# Designing an antibody Fv against RelE

The target is the bacterial addiction module toxin RelE: MNLKIVVRKQAEADIAAAAIWYDQQNPGLGTEYLRAVDVCIASIARNPAMYATVYRTVKRALLRRFPYGIFYIITNENIVIIACLHGKQNPNRIKSRS

The starting Fv, numbered sequentially along each chain, is: VH: QVQLQQPGAELVKPGASVKLSCKASGYTFTDYSIHWVKQRPGHGLEWIGEIYPNNGSTNYNEKIQKKATLTADKSSSTAFMQLSSLTSEDSAVYYCARIPTFSREDVWGAGTTVTVSS VL: DILLTQSPAILSVSPGERVSFSCRASQSGTNLMHWYQQRTNGSPRLLIKYVRFLESGIPSRFSGSGSGTDFTLSINSVESEDIANYYCQQAEYDYYTFGSGTKLEIK

The predicted pose of the binder on its target:
Amino acid sequence: MNLKIVVRKQAEADIAAAAIWYDQQNPGLGTEYLRAVDVCIASIARNPAMYATVYRTVKRALLRRFPYGIFYIITNENIVIIACLHGKQNPNRIKSRS
Amino acid sequence: QVQLQQPGAELVKPGASVKLSCKASGYTFTDYSIHWVKQRPGHGLEWIGEIYPNNGSTNYNEKIQKKATLTADKSSSTAFMQLSSLTSEDSAVYYCARIPTFSREDVWGAGTTVTVSS
Amino acid sequence: DILLTQSPAILSVSPGERVSFSCRASQSGTNLMHWYQQRTNGSPRLLIKYVRFLESGIPSRFSGSGSGTDFTLSINSVESEDIANYYCQQAEYDYYTFGSGTKLEIK
Repeated sequence: MNLKIVVRKQAEADIAAAAIWYDQQNPGLGTEYLRAVDVCIASIARNPAMYATVYRTVKRALLRRFPYGIFYIITNENIVIIACLHGKQNPNRIKSRS
Repeated sequence: QVQLQQPGAELVKPGASVKLSCKASGYTFTDYSIHWVKQRPGHGLEWIGEIYPNNGSTNYNEKIQKKATLTADKSSSTAFMQLSSLTSEDSAVYYCARIPTFSREDVWGAGTTVTVSS
Repeated sequence: DILLTQSPAILSVSPGERVSFSCRASQSGTNLMHWYQQRTNGSPRLLIKYVRFLESGIPSRFSGSGSGTDFTLSINSVESEDIANYYCQQAEYDYYTFGSGTKLEIK
């Protein structure tokens, strides 16, 4: 069964904010962050069960080069991206998103 | 090539309904929402709504009078918008679009010109 | 409930000049702010996503900036192919809003 990636607006906003912040630190770095997100989402799509569960049914995949994790759940029809958070951010934010 | 195909024109009478099609090709249709956007002559762009083809979930612009019903057919990779109870105010170009997330590109149809005329 | 106001409605400049397009949100929103170009008789085309990131194939003379309620699209040296209408667009939760638009004319 080929599951579909769905990105919630809150997760998209997390990613946009981080990309802008990185680009402000070093021009071009925000673009590299967005590319790392796409690579990570593609990895999740290929092997959605591969990554560790961190809260209830929520799984986390870590970005390459960046200290961020993409948080997602697996449903019967979808892989739902619910957050993209820095490794030091409060894990309670996942509870409010799940 | 990623494409959204729309018929060029529809001529309809006041009070009638029309069903506009948007056929996707070159990508997995159910991976992305399809958005619909209205543009009256001499006016800007007005978002009508979106449909998630995977599960049929819809989200409509609640700030305007509801005229549209969005559906999708997974087997034909086609999104539909039915416009009902047409008046001259509904004469416009109607675009379908796959609006991007992150690094992915947007895709717009060429638009269907709906003319409501007696 | 974000209203996007673009001003002025028309910008008229000479080739090679720098031009800036203003988009103001009625309240502070998300960074899901995008800019579109629409040439006469054409479909909208995404130029910039998430405030400042150029879409693939968009010339480097285009740039975006801003935060909070004030956002700007700039062309650092206008070319004749840039004659078009320009719209800002913002996503808020499950809702999409387009700005009123600014038409670029070349003198």

Every structure and outcome here is a computed prediction, and none is a laboratory measurement.

## The CDR-L2 and CDR-H3 region

Q: Which way does predicted affinity move with light R52K?

A: Sharply downward. Light Arg52 packs against target Ile20 and forms a salt bridge with target Asp23. Lysine keeps the packing but loses the bridge, and light Val51 leaves Ile20. A new salt bridge from light Asp94 to target Lys4 does not compensate. Positive charge alone seems insufficient, perhaps because Asp23 needs arginine's reach and broad guanidinium group.

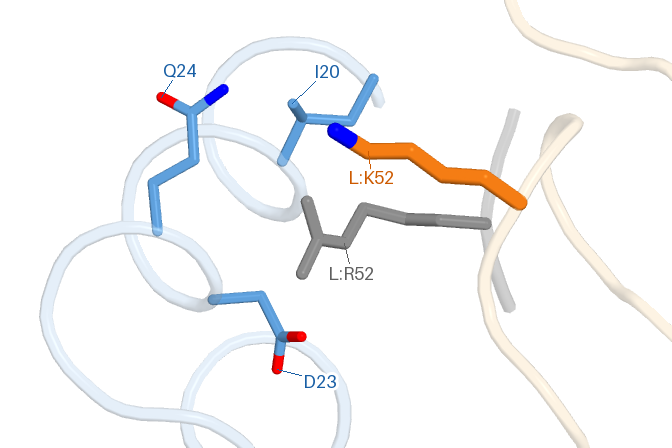
Light R52K near target Ile20, Asp23 and Gln24, with the old side chain gray, the new one orange and target residues blue. Here and below, any dashes link polar atoms that lie close in one sampled model; some don't hold up in repeat predictions, and the text doesn't count them.

Q: If we introduce heavy F102D/light N31I, does predicted binding go down?

A: Yes, it drops. Heavy Phe102 covers a largely hydrophobic target patch of Val7, Glu12, Ile15, Leu34, Val37 and Ile41. Aspartate makes no lasting contact, and heavy Ser103 loses its hydrogen bonds to target Asp38. Light Ile31 extends asparagine's contact with target Ile20 to Ala13, Ala16 and Ala17, but the uncovered patch probably outweighs this.

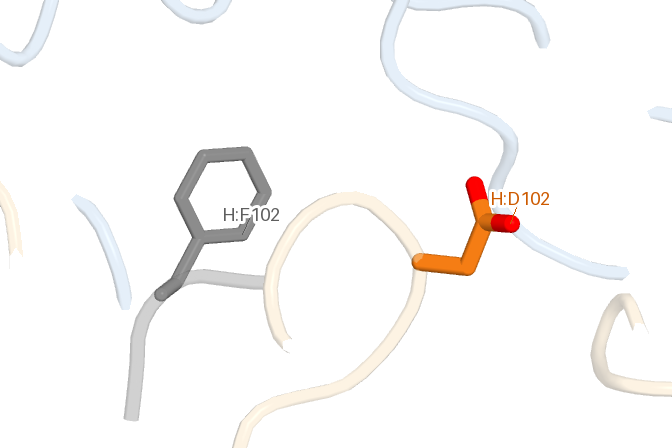
Heavy F102D, with the old binder laid onto the new pose and no target residue close enough to draw.

Q: Is modelled binding lower or higher after light R52A?

A: Lower. Alanine reaches neither target Ile20 nor Asp23, and the pose shifts. Light Asn31 leaves Ile20 and light Tyr50 leaves target Glu12, while heavy Tyr32 and Asn55 pick up target Asp38 and Asn2, respectively. The arginine may help hold the whole Fv in position.

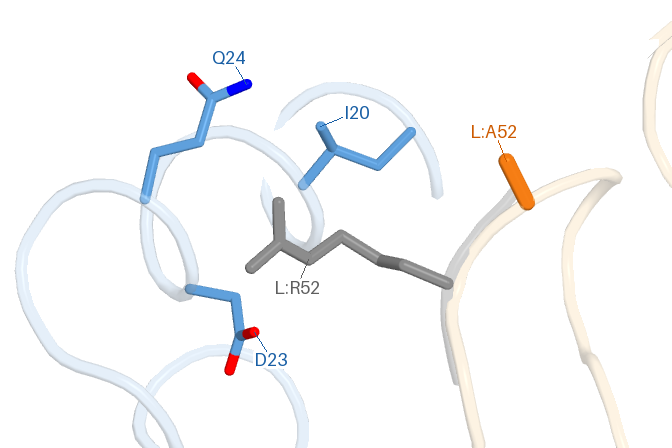
Light R52A near target Ile20, Asp23 and Gln24.

Q: Is predicted binding impaired by heavy N54D/light R52M?

A: Yes, severely. Heavy position 54 has no stable contact before or after. Methionine is long but uncharged, and keeps neither of arginine's target partners, Ile20 and Asp23. The pose moves, and heavy Phe102 loses target Glu12. Removing the arginine is the likelier cause, though the mutations are not separated.

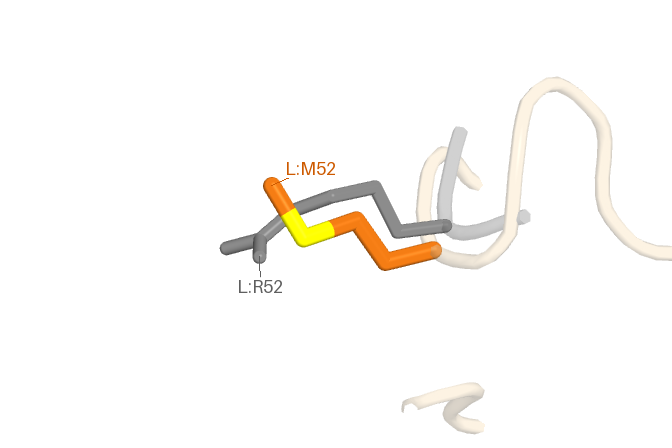
Light R52M, with the old binder laid onto the new pose and no target residue within drawing range.

Q: Is heavy F102N/light L32D predicted to bind less or more avidly than the baseline?

A: Far less avidly. The complex cannot be placed with confidence, so its contacts are unknown. Asparagine plausibly suits the hydrophobic patch poorly, and aspartate may repel target Glu12, which light Leu32 packs against in the baseline.

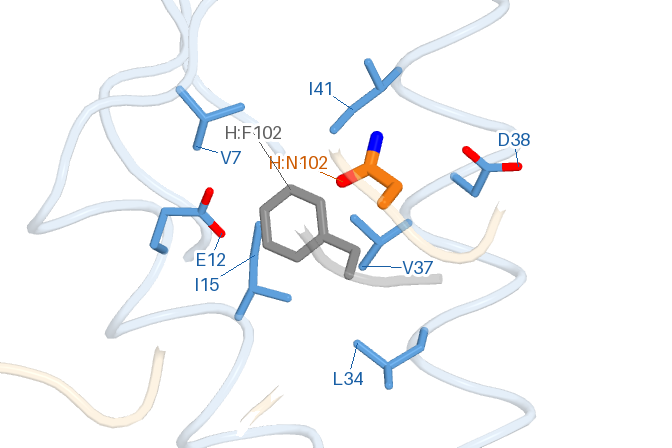
Heavy F102N with target Val7, Ile15, Leu34, Val37 and Ile41.

## Around target Val7 and Glu12

Q: What is the expected binding outcome of heavy T101Y?

A: Probably improved binding. Threonine in this CDR-H3 position only grazes target Glu12. Tyrosine packs against Glu12 and target Val7, and hydrogen-bonds to the Val7 backbone. Its larger ring seems to span a gap that threonine leaves open. This candidate becomes the baseline.

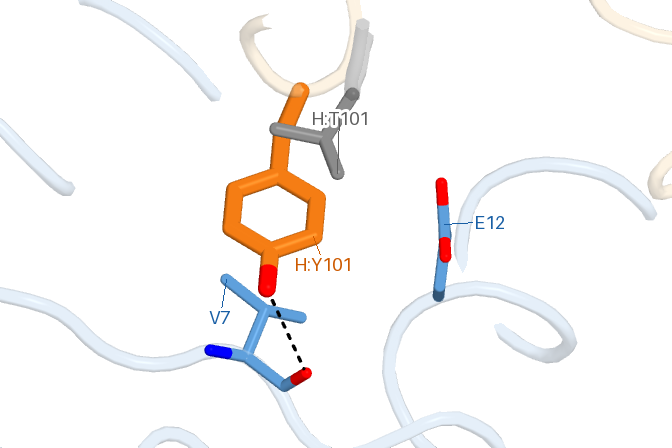
Heavy T101Y beside target Val7 and Glu12.

Q: Where does predicted affinity go with heavy S103G/light Y50I?

A: Steeply downward. Heavy Ser103 hydrogen-bonds to target Asp38 through both side chain and backbone, whereas glycine only brushes it. Light Ile50 keeps tyrosine's packing on target Ala16 and adds Ile20, but loses the packing and hydrogen bond with target Glu12. Heavy Tyr101 also loses its bond to target Val7. Either missing hydroxyl could matter, since both serve acidic partners.

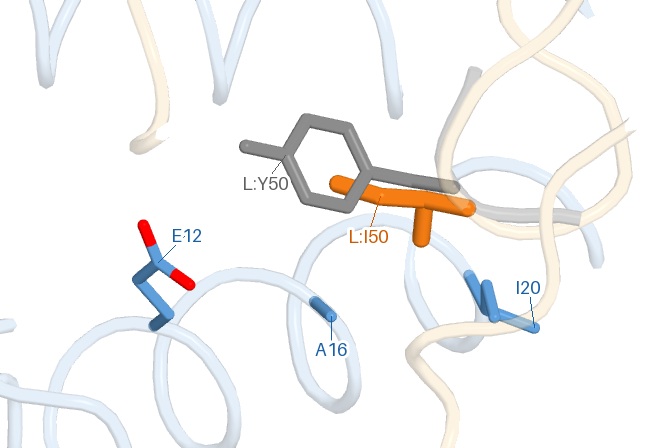
Light Y50I with target Glu12, Ala16 and Ile20.

Q: If we make heavy Y32R/light Y50T, does modelled binding fall?

A: Yes, a long way. Heavy Arg32 forms a salt bridge with target Glu12, where tyrosine had no regular partner. Light Thr50 packs on target Ala16 and Ile20, its hydroxyl apparently too close to the backbone to reach Glu12. The pose shifts, breaking heavy Tyr101's bond to target Val7 and heavy Ser103's backbone bond to target Asp38.

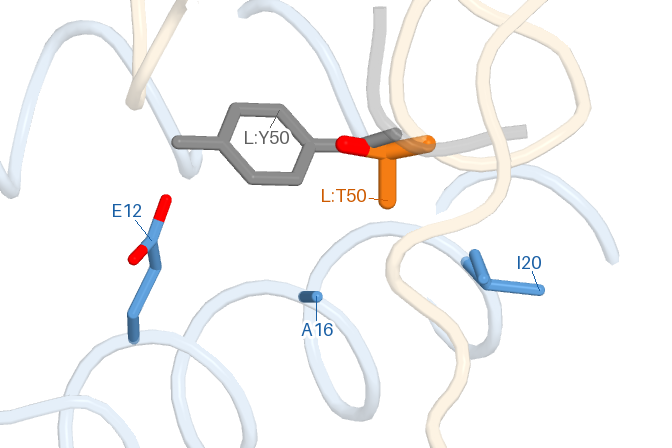
Light Y50T with target Glu12, Ala16 and Ile20.

## The heavy-chain loops and their neighbours

Q: Is predicted binding lower or higher after heavy N54H?

A: Neither; it is essentially the same. In the current baseline, heavy Asn54 of CDR-H2 rests against target Lys4. Histidine keeps this contact and adds a hydrogen bond to target Asn78, which may be worth little if water can serve equally well. The mutation is not kept.

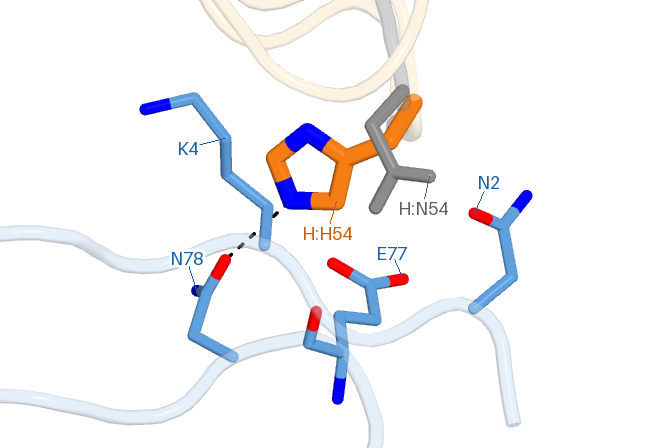
Heavy N54H near target Asn2, Lys4, Glu77 and Asn78.

Q: Does heavy Y32M impair modelled binding?

A: No, it is preserved. Neither tyrosine nor methionine engages the target consistently from this CDR-H1 position, which probably explains the tolerance. The baseline keeps tyrosine.

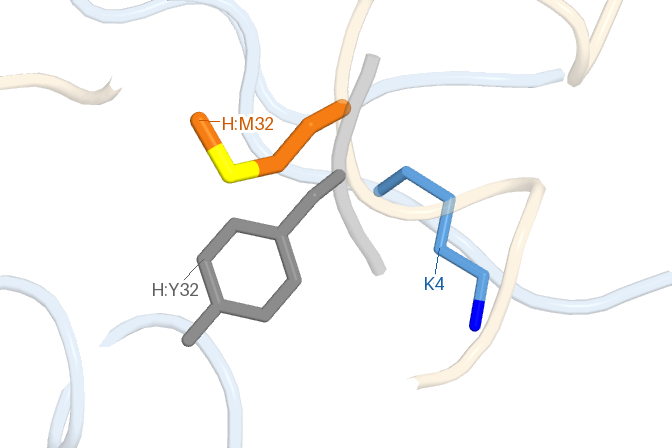
Heavy Y32M near target Lys4.

Q: Should we expect heavy D31N/light Y50W to bind less or more avidly than the baseline?

A: Much less avidly. Heavy Asn31 trades aspartate's faint contact with target Lys4 for a hydrogen bond to target Arg46. Light Trp50 packs on target Ile15, Ala16 and Leu34 but gives up Glu12. In the shifted pose, heavy Tyr101 leaves target Val7, and heavy Phe102 exchanges target Glu12 for Asp38. An aromatic ring alone does not seem to replace Tyr50.

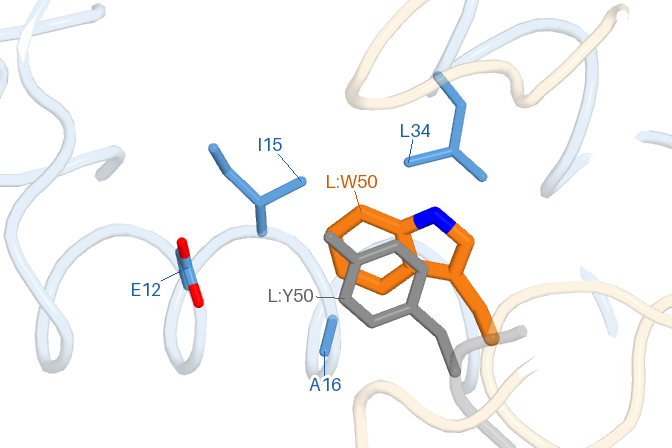
Light Y50W with target Glu12, Ile15, Ala16 and Leu34.

Q: What binding outcome is expected for heavy Y52R/F102L?

A: Probably stronger binding. Heavy Arg52 packs on target Val6, where tyrosine had no lasting contact. Heavy Leu102 stays hydrophobic but retains only target Ile15 from the patch. Heavy Thr30 gains a hydrogen bond to target Lys4, and light Tyr93 settles against target Lys9 and Gln10. Meanwhile, heavy Tyr101 loses target Glu12 and heavy Ser103 loses its backbone bond to target Asp38.

The gain may come from spreading contact across more loops, but neither mutation can be credited alone. Both enter the baseline.

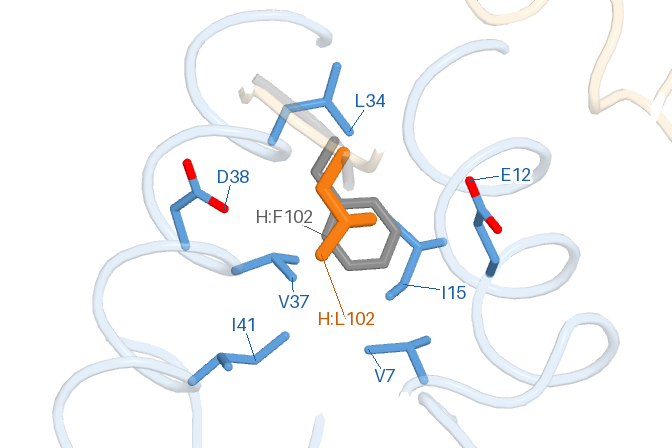
Heavy F102L with target Val7, Ile15, Leu34, Val37 and Ile41.

Q: In which direction does heavy R104I move predicted affinity?

A: Nowhere; it stays put. Although this position lies in CDR-H3, neither residue holds a target contact, so the lost charge seems to matter little. Arginine stays.

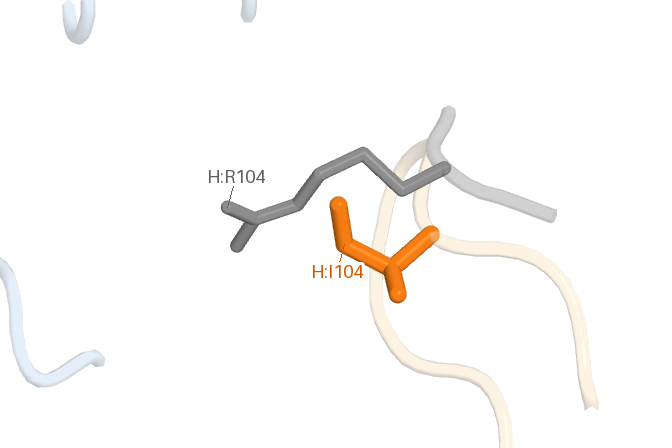
Heavy R104I, with no target residue near enough to draw.

Q: If we introduce heavy D31N/light T30N, does predicted binding go down?

A: No, it holds steady. Heavy Asp31 now has a salt bridge with target Lys4, and asparagine substitutes a hydrogen bond. Light position 30 goes from no stable contact to grazing target Ala13. A neutral polar partner appears adequate for Lys4. Neither mutation is carried forward.

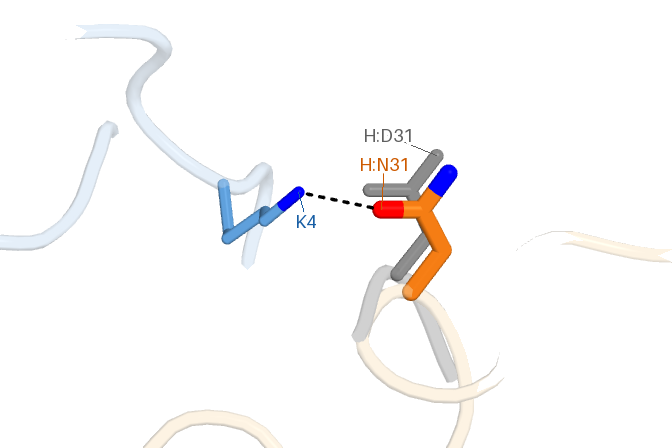
Heavy D31N beside target Lys4.

## The light chain along the target helix

Q: Is modelled binding lower or higher with light R52S?

A: Lower. Arginine packs on target Ile20 and Asp23 and pairs with the latter's charge, while serine just skims Ile20. Every replacement tried here loses that salt bridge, though the contacts do not explain why lysine costs more than alanine or serine.

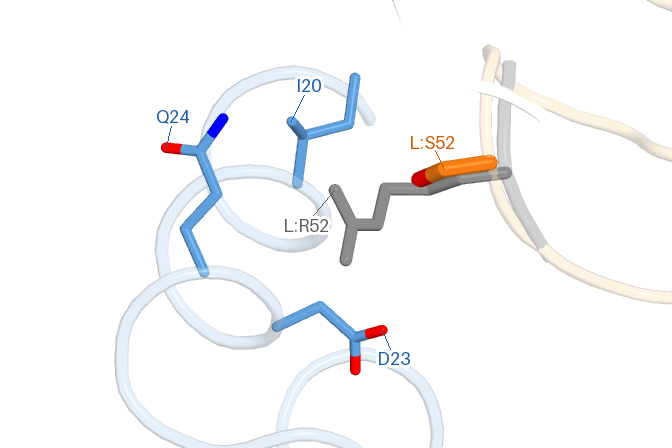
Light R52S near target Ile20, Asp23 and Gln24.

Q: Is predicted binding impaired by heavy Y101F/light L32R?

A: Yes, greatly. Heavy Phe101 keeps target Val7 and adds Glu12. Light Arg32 retains leucine's packing on target Lys9 and Glu12 and forms a salt bridge with Glu12. Heavy Glu50 gains a salt bridge to Lys9, and light Tyr93 gains a backbone bond to Lys9 and packing on target Ala13.

However, heavy Asn54 leaves target Lys4, heavy Asn55 loses its hydrogen bond to target Glu77, and light Tyr96 loses its own to Lys9. These losses may matter, but the contacts do not clearly explain so large a drop.

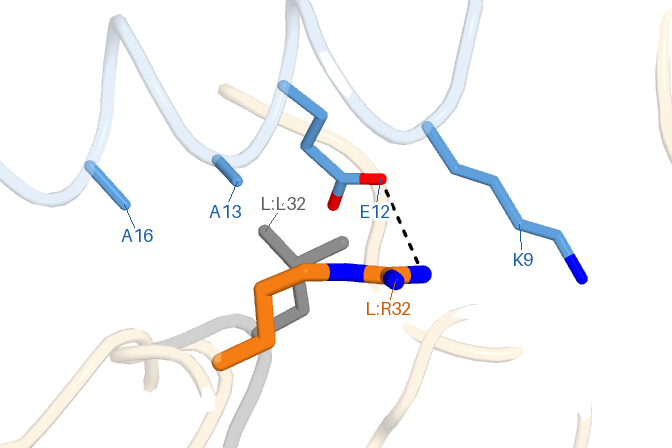
Light L32R with target Lys9, Glu12, Ala13 and Ala16.

## The whole interface

The best design carries heavy Y52R/T101Y/F102L, has a confidently modelled interface and is predicted to bind better than the start: VH: QVQLQQPGAELVKPGASVKLSCKASGYTFTDYSIHWVKQRPGHGLEWIGEIRPNNGSTNYNEKIQKKATLTADKSSSTAFMQLSSLTSEDSAVYYCARIPYLSREDVWGAGTTVTVSS VL: DILLTQSPAILSVSPGERVSFSCRASQSGTNLMHWYQQRTNGSPRLLIKYVRFLESGIPSRFSGSGSGTDFTLSINSVESEDIANYYCQQAEYDYYTFGSGTKLEIK

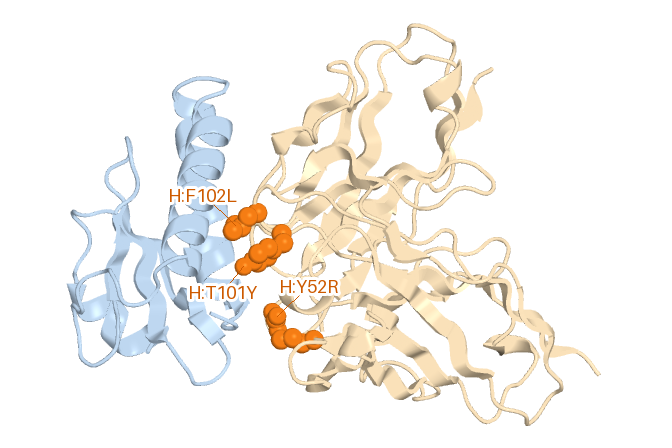
The final complex, with the target pale blue, the binder pale orange and side chains that differ from the start as orange spheres.

For the target's Glu12–Asp23 helix, the predictions favor arginine at light 52 to pair with Asp23 and cover Ile20. They also favor tyrosine at light 50 to bond with Glu12, although its replacements all came with a second mutation. Light Phe53, never varied, packs between target Ile20 and Leu34.

In CDR-H3, they favor tyrosine at heavy 101 against target Val7, a hydrophobic residue at heavy 102 against target Ile15, and serine at heavy 103 bonded to target Asp38. Heavy Arg52 on target Val6 and polar partners for target Lys4 and Lys9 extend the interface, while heavy 32, 54 and 104 each tolerate a substitution.

The predictions argue against replacing light Arg52, even with lysine, and against candidates with a small polar residue at heavy 102 or a charge at light 32. They also warn against trusting a new salt bridge when established contacts are lost alongside it.